The target was a bacterial toxin of the RelE/ParE family, from a type II toxin-antitoxin system.

Target sequence: MVQVHISRPAEADLEHIFAVSLERWGEDGRARYLALVKAAFHAIASDPKGPTTRDRSALLAGTRSLHLRHVPGDHRVRDPVHVIFYRAGRASVEIVRVLHERMDPGDHLPRPSSRRRARRR

Starting nanobody, numbered sequentially along the chain: QVQLQESGGGLVQPGGSLRLSCAASGFTISDYDMSWVRQAPGEGREWVSDIWRILGLTYYADSVKGRFTIARDNVKNTLYLLMDSLKSDDTAVYYCARNGDRNTFGINPAYWGQGTQVTVSS

All structures and binding outcomes described here were predicted by computation, and none was measured.

The first mutant combined W52Y, R53K and L57W in the binder's CDR2 with D101L in CDR3, and it was predicted to bind far worse than the starting design. Originally, the binder's Trp52 lay against target residues Phe18, Leu34 and Lys38, and its Leu57 against Phe18, Arg30 and Leu34. Binder Arg53 formed a salt bridge with target Glu11, while Asp101 only grazed target His5. The mutant could not be placed reliably on the toxin, so there were no new contacts to inspect, and no single substitution could be blamed.

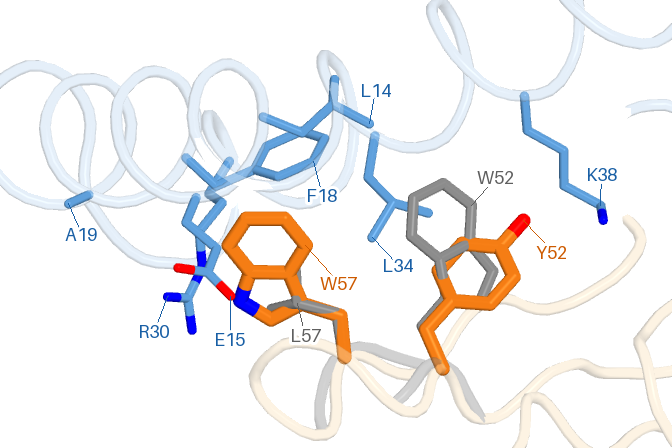
L57W and W52Y are overlaid on the starting pose near target Phe18, Arg30, Leu34 and Lys38, with old side chains in gray, new ones in orange and target residues in blue. Each close-up shows one of several predicted models, with close polar atoms joined by dashes; the description keeps to bonds found in a majority of the models.

L57D, made alone in the starting design, was strongly disfavored by the calculation. Leucine had covered a largely nonpolar helical patch formed by target Phe18, Arg30 and Leu34, and with aspartate no dependable binding arrangement emerged. A carboxylate is costly to strip of water, and that cost beside Phe18 and Leu34 probably outweighed any attraction to Arg30.

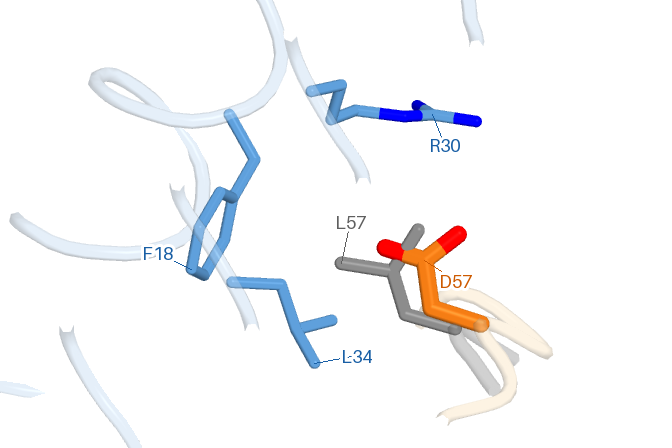
L57D is overlaid on the starting pose beside target Phe18, Arg30 and Leu34.

A mutant carrying W52Y, R53K, L57S and D101N was predicted to bind about as well as the start, which remained the running best. Binder Tyr52 retained only the contact with target Leu34, and Lys53 preserved the salt bridge to target Glu11. Ser57 scarcely reached target Arg30 and Leu34, and Asn101 had no consistent partner.

Elsewhere, binder Leu55 settled against target Phe18 and Ala19, and binder Phe105 also reached Phe18, but CDR3 lost hydrogen bonds from Asn103, Thr104 and Phe105 to the target strand spanning Val4 to Ile6. The new packing may have offset those losses. At least in this combination, a small neutral residue was tolerated at position 57.

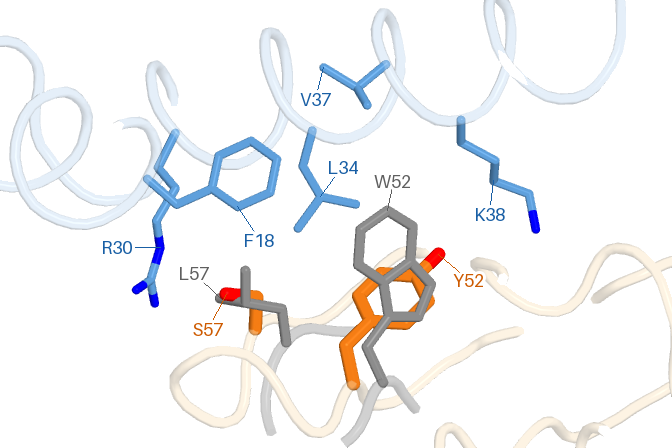
W52Y and L57S are shown with target Phe18, Arg30, Leu34, Val37 and Lys38.

Y59V, in CDR2, left predicted binding essentially unchanged and was not kept. The binder's tyrosine had stretched across target Leu34, Ala35 and Lys38, whereas the shorter valine reached only Leu34. Binder Thr104 also exchanged its hydrogen bond to target His5 for simple packing. The aromatic ring at position 59 thus seemed to add little that a small nonpolar group could not supply.

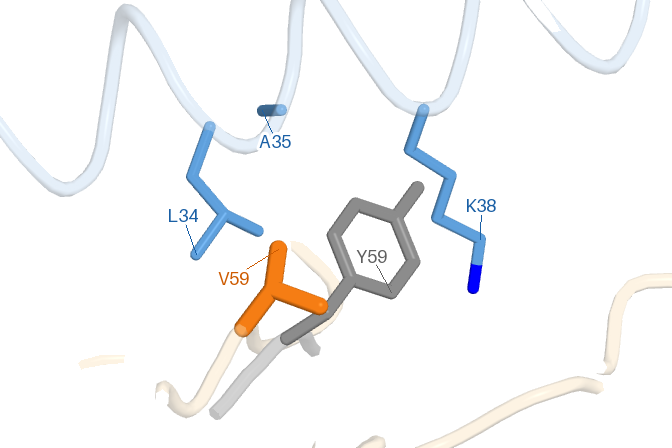
Y59V is shown beside target Leu34, Ala35 and Lys38.

The calculation favored G100A, in CDR3, and this mutant became the running best. Glycine had made no lasting contact with the toxin, and alanine merely brushed target Gln3. The larger change was at binder Asn108, which gained packing against target Met1, a hydrogen bond to the Met1 backbone and a backbone hydrogen bond to Gln3. The hydrogen bond from binder Thr104 to target His5 was lost.

Alanine permits fewer backbone conformations than glycine, so it may have steadied the loop in a shape that suited the target's N-terminus. A substitution can matter through the way it positions other residues.

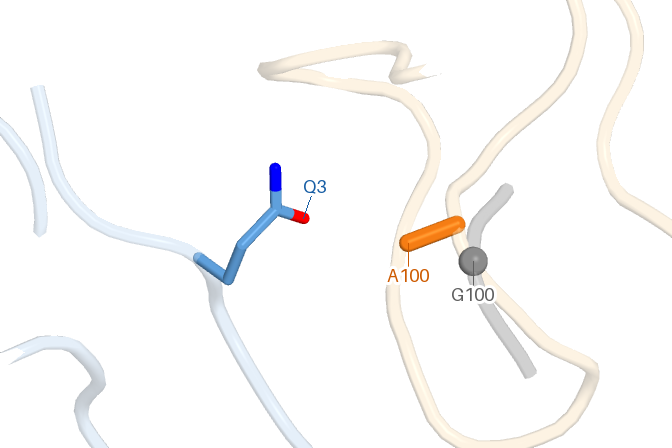
G100A is shown with target Gln3.

With Ala100 in place, L57W was predicted to bind much worse than the running best. Leucine's fit against target Phe18, Arg30 and Leu34 gave way to a complex too uncertain to interpret. Tryptophan is also hydrophobic, so its bulk was the likely difficulty. Together with the aspartate and serine mutants, this suggested a site that could accommodate a smaller neutral residue more easily than a large ring or a negative charge. It also made L57W a plausible contributor to the first mutant's result.

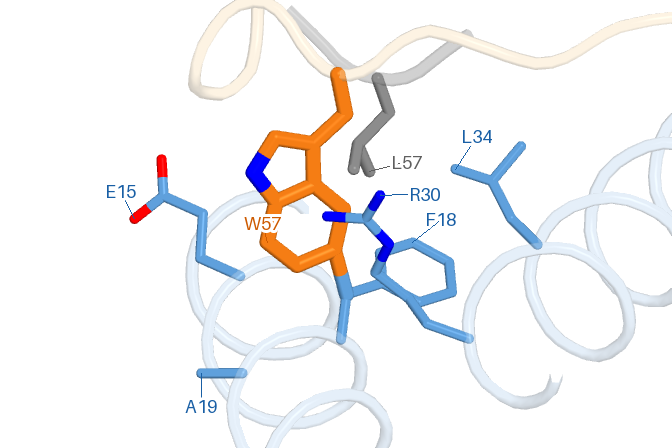
L57W is shown among target Glu15, Phe18, Ala19, Arg30 and Leu34.

Y59V was then made in the Ala100 background, where the calculation neither favored nor disfavored it. Valine touched target Leu34 and Lys38 but lacked tyrosine's contact with Ala35. Tyr59 stayed in the binder, although similar results in two backgrounds strengthened the inference that its ring was dispensable.

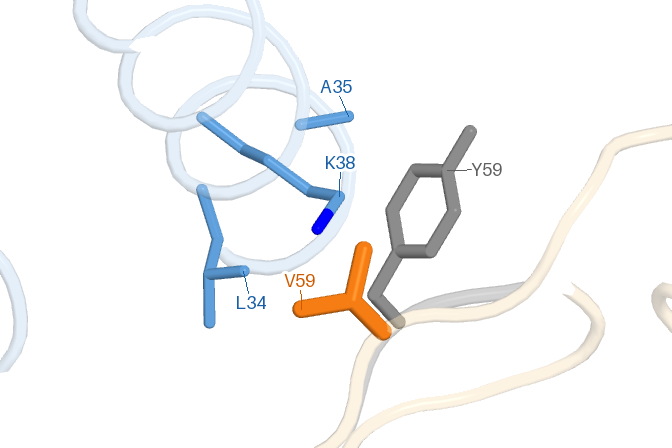
Y59V is drawn against target Leu34, Ala35 and Lys38.

The CDR3 substitution T104V was predicted to bind worse and was discarded. Threonine had rested against target Val4 and His5, while valine lay against Gln3 and His5. Binder Ile107 gained contact with target Met1, but binder Asn108 lost its packing on Met1 and Gln3 and its backbone hydrogen bond to Gln3.

Valine has nearly the shape of threonine, with a methyl in place of the hydroxyl. A lost hydrogen bond to His5 could not be the explanation, however, because the running best already lacked it. More plausibly, the change in polarity shifted how the loop sat along the strand.

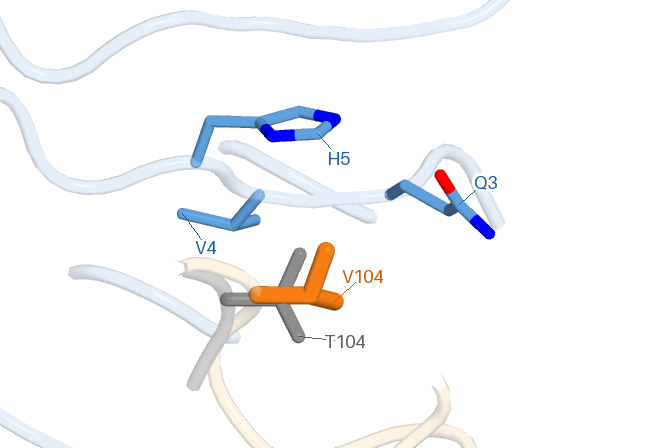
T104V is shown alongside target Gln3, Val4 and His5.

N99A, A100P, N103Y and P109F, introduced together in CDR3, were heavily disfavored by the calculation. Binder positions 99 and 109 had no regular contact with the target before or after, and Pro100 skimmed target Gln3 as alanine had. Tyr103 maintained the main-chain hydrogen bond with target Ile6 and added packing against His5.

Binder Asn108, however, again lost its packing on target Met1 and its backbone hydrogen bond to Gln3. Adding one proline and removing another could have reshaped the loop, but the effects of the four substitutions could not be separated.

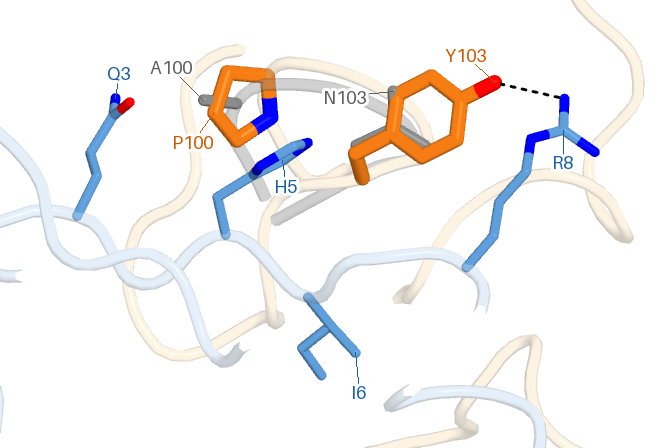
N103Y and A100P are shown with target Gln3, His5, Ile6 and Arg8.

Back in CDR2, the L55F mutant was predicted to bind far worse than the running best. Binder Leu55 had leaned on target Glu15, and with phenylalanine the prediction did not settle on a trustworthy complex. The larger, rigid ring may have fitted poorly against the helix, although there were no new contacts to confirm this.

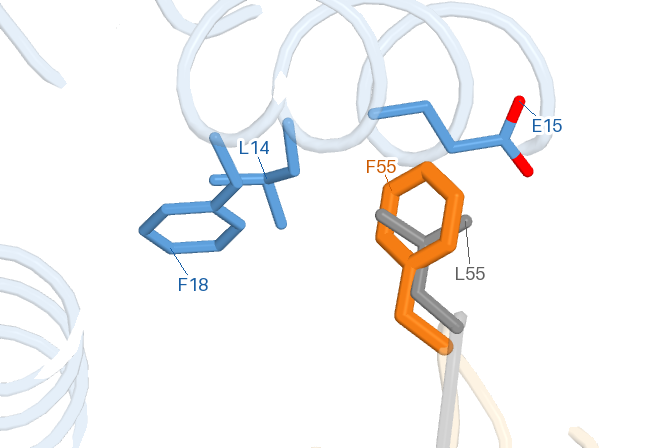
L55F is shown near target Leu14, Glu15 and Phe18.

The next mutant joined I29V and S30G in CDR1 with T58I in CDR2 and R102E in CDR3. It was predicted to bind better, and all four substitutions entered the running best alongside Ala100. Binder positions 29, 30 and 102 had no persistent contact with the toxin in either design, and position 58 made only glancing contact with target Leu34 as either threonine or isoleucine. The contacts therefore did not explain the gain. Altered loop shape or overall charge was possible, but no individual substitution could be credited.

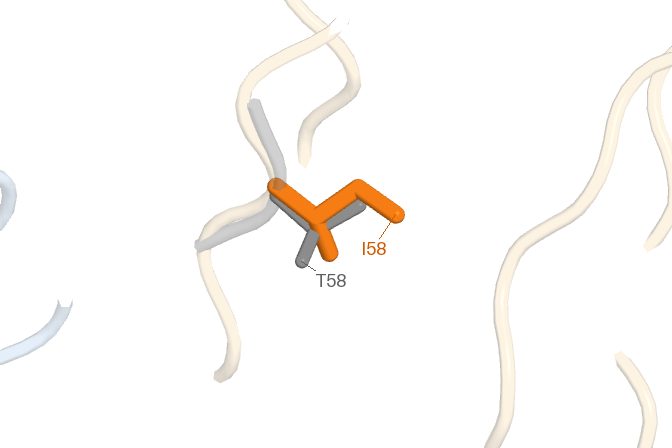
T58I is shown, with no target residue near enough to be drawn.

N99A, made alone on this new running best, was favored by the calculation and carried forward. Neither asparagine nor alanine at this CDR3 position engaged the target steadily, yet contacts moved elsewhere. Binder Trp52 traded target Phe18 for Phe41, and binder Tyr59 let go of Leu34. Binder Thr104 shifted its packing from target Val4 to Gln3 and regained the hydrogen bond to His5.

The smaller side chain presumably let the loops seat themselves differently. N99A had also been part of the disfavored proline-containing mutant, which showed that a poor combination can include a substitution that is useful in another setting.

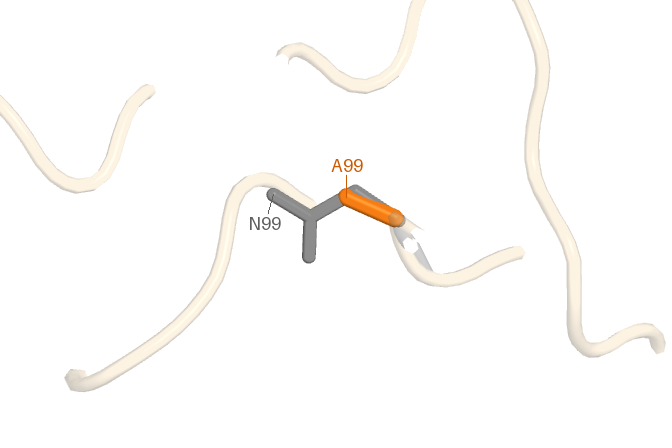
N99A is shown, with no target residue within drawing range.

The calculation strongly disfavored T104E. Threonine now packed against target Gln3 and hydrogen-bonded to His5, and glutamate touched both without forming that bond. Binder Ile107 also lost contact with target Lys38, and binder Asn108 its packing on Gln3. A longer, charged side chain apparently disturbed the neighboring stretch of CDR3 as well as its own site.

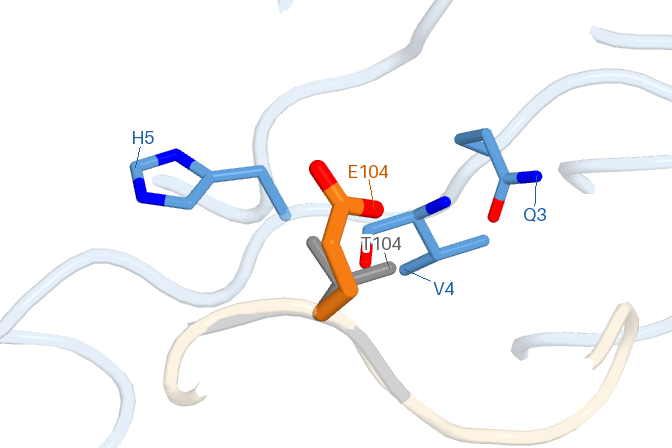
T104E is shown next to target Gln3, Val4 and His5.

T104H, at the same position, was predicted to bind worse than the running best. Histidine gave up threonine's contacts with target Gln3 and His5 and only just reached Val4. Binder Phe105 picked up target Leu14, but Ile107 again parted from target Lys38. Since valine, glutamate and histidine all fell short, the site seemed to prefer threonine's combination of compact shape and neutral polarity.

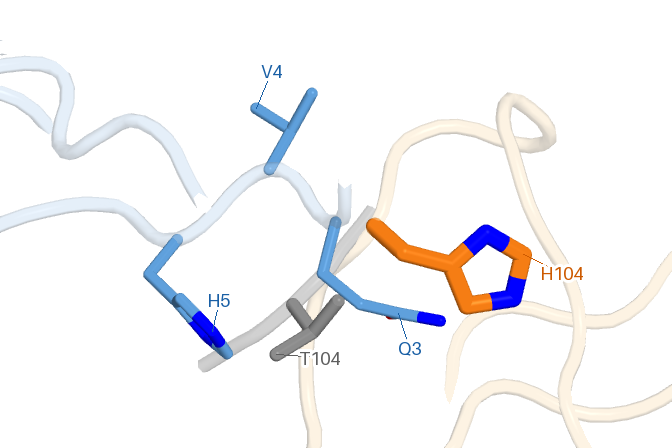
T104H is drawn with target Gln3, Val4 and His5.

For I54H, in CDR2, predicted binding was far worse. Isoleucine had nestled against target Ile6 and Glu11. Histidine stayed against Glu11 and even formed a hydrogen bond to it, but no longer reached Ile6, and binder Trp52 lost its contact with target Phe41. A new hydrogen bond often just replaces one made with water, and here it probably could not repay the lost nonpolar packing.

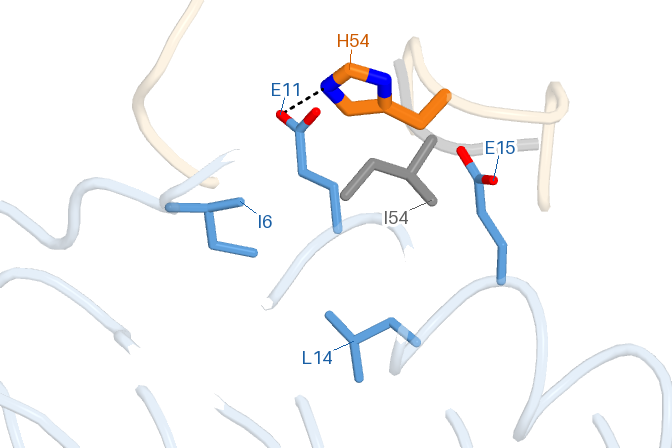
I54H is shown among target Ile6, Glu11, Leu14 and Glu15.

N103D, in CDR3, was disfavored by the calculation and was not adopted. Both asparagine and aspartate made the same main-chain hydrogen bond with target Ile6, so the contacts offered no explanation. Because the two side chains are so alike in shape, the added negative charge, next to the binder's own Glu102, was a possible cause.

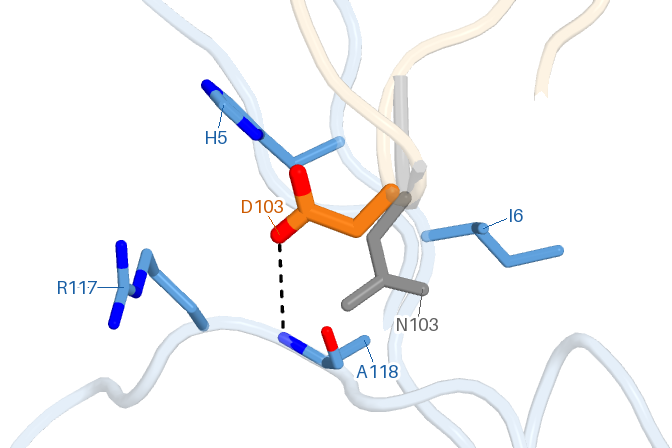
N103D is shown with target His5, Ile6, Arg117 and Ala118.

The best design overall carried I29V, S30G, T58I, N99A, G100A and R102E. It was predicted to bind far better than the starting nanobody, and its interface was modelled with confidence.

Final sequence: QVQLQESGGGLVQPGGSLRLSCAASGFTVGDYDMSWVRQAPGEGREWVSDIWRILGLIYYADSVKGRFTIARDNVKNTLYLLMDSLKSDDTAVYYCARAADENTFGINPAYWGQGTQVTVSS

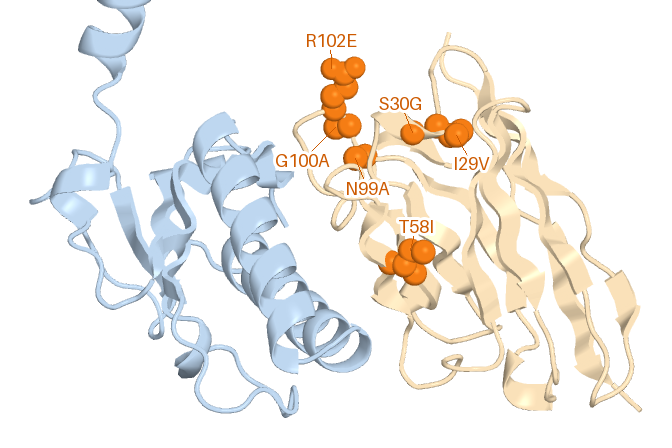
The whole final complex is shown with the target in pale blue, the binder in pale orange and the side chains that differ from the start as orange spheres.

Taken together, the predictions favored a binder that covered the toxin's helical surface with CDR2 and followed its N-terminal strand with CDR3. On the helical side, binder Asp50 and Arg53 formed salt bridges with target Lys38 and Glu11, respectively, and Trp52 lay against target Leu34, Lys38 and Phe41. Medium-sized aliphatic side chains suited the nearby sites: binder Ile54 against target Ile6 and Glu11, Leu55 against Glu15, and Leu57 against Phe18, Arg30 and Leu34. Binder position 59 accepted either tyrosine or valine.

Along the strand, the favored design made main-chain hydrogen bonds from binder Asn103 and Phe105 to target Ile6 and Val4, with neutral asparagine preferred to aspartate at 103 and a small, polar threonine at 104. Binder Phe105 and Ile107 supplied hydrophobic packing against target Val4 and Phe41, and Asn108 hydrogen-bonded to target Met1 and Gln3, although these binder residues were never varied. Alanine was favored at positions 99 and 100, probably for its effect on loop shape.

The predictions argued against histidine at binder position 54, large aromatic rings at 55 and 57, negative charge at 57, 103 and 104, and valine or histidine at 104. They favored keeping the main contact side chains and adjusting residues that touched the target little or not at all.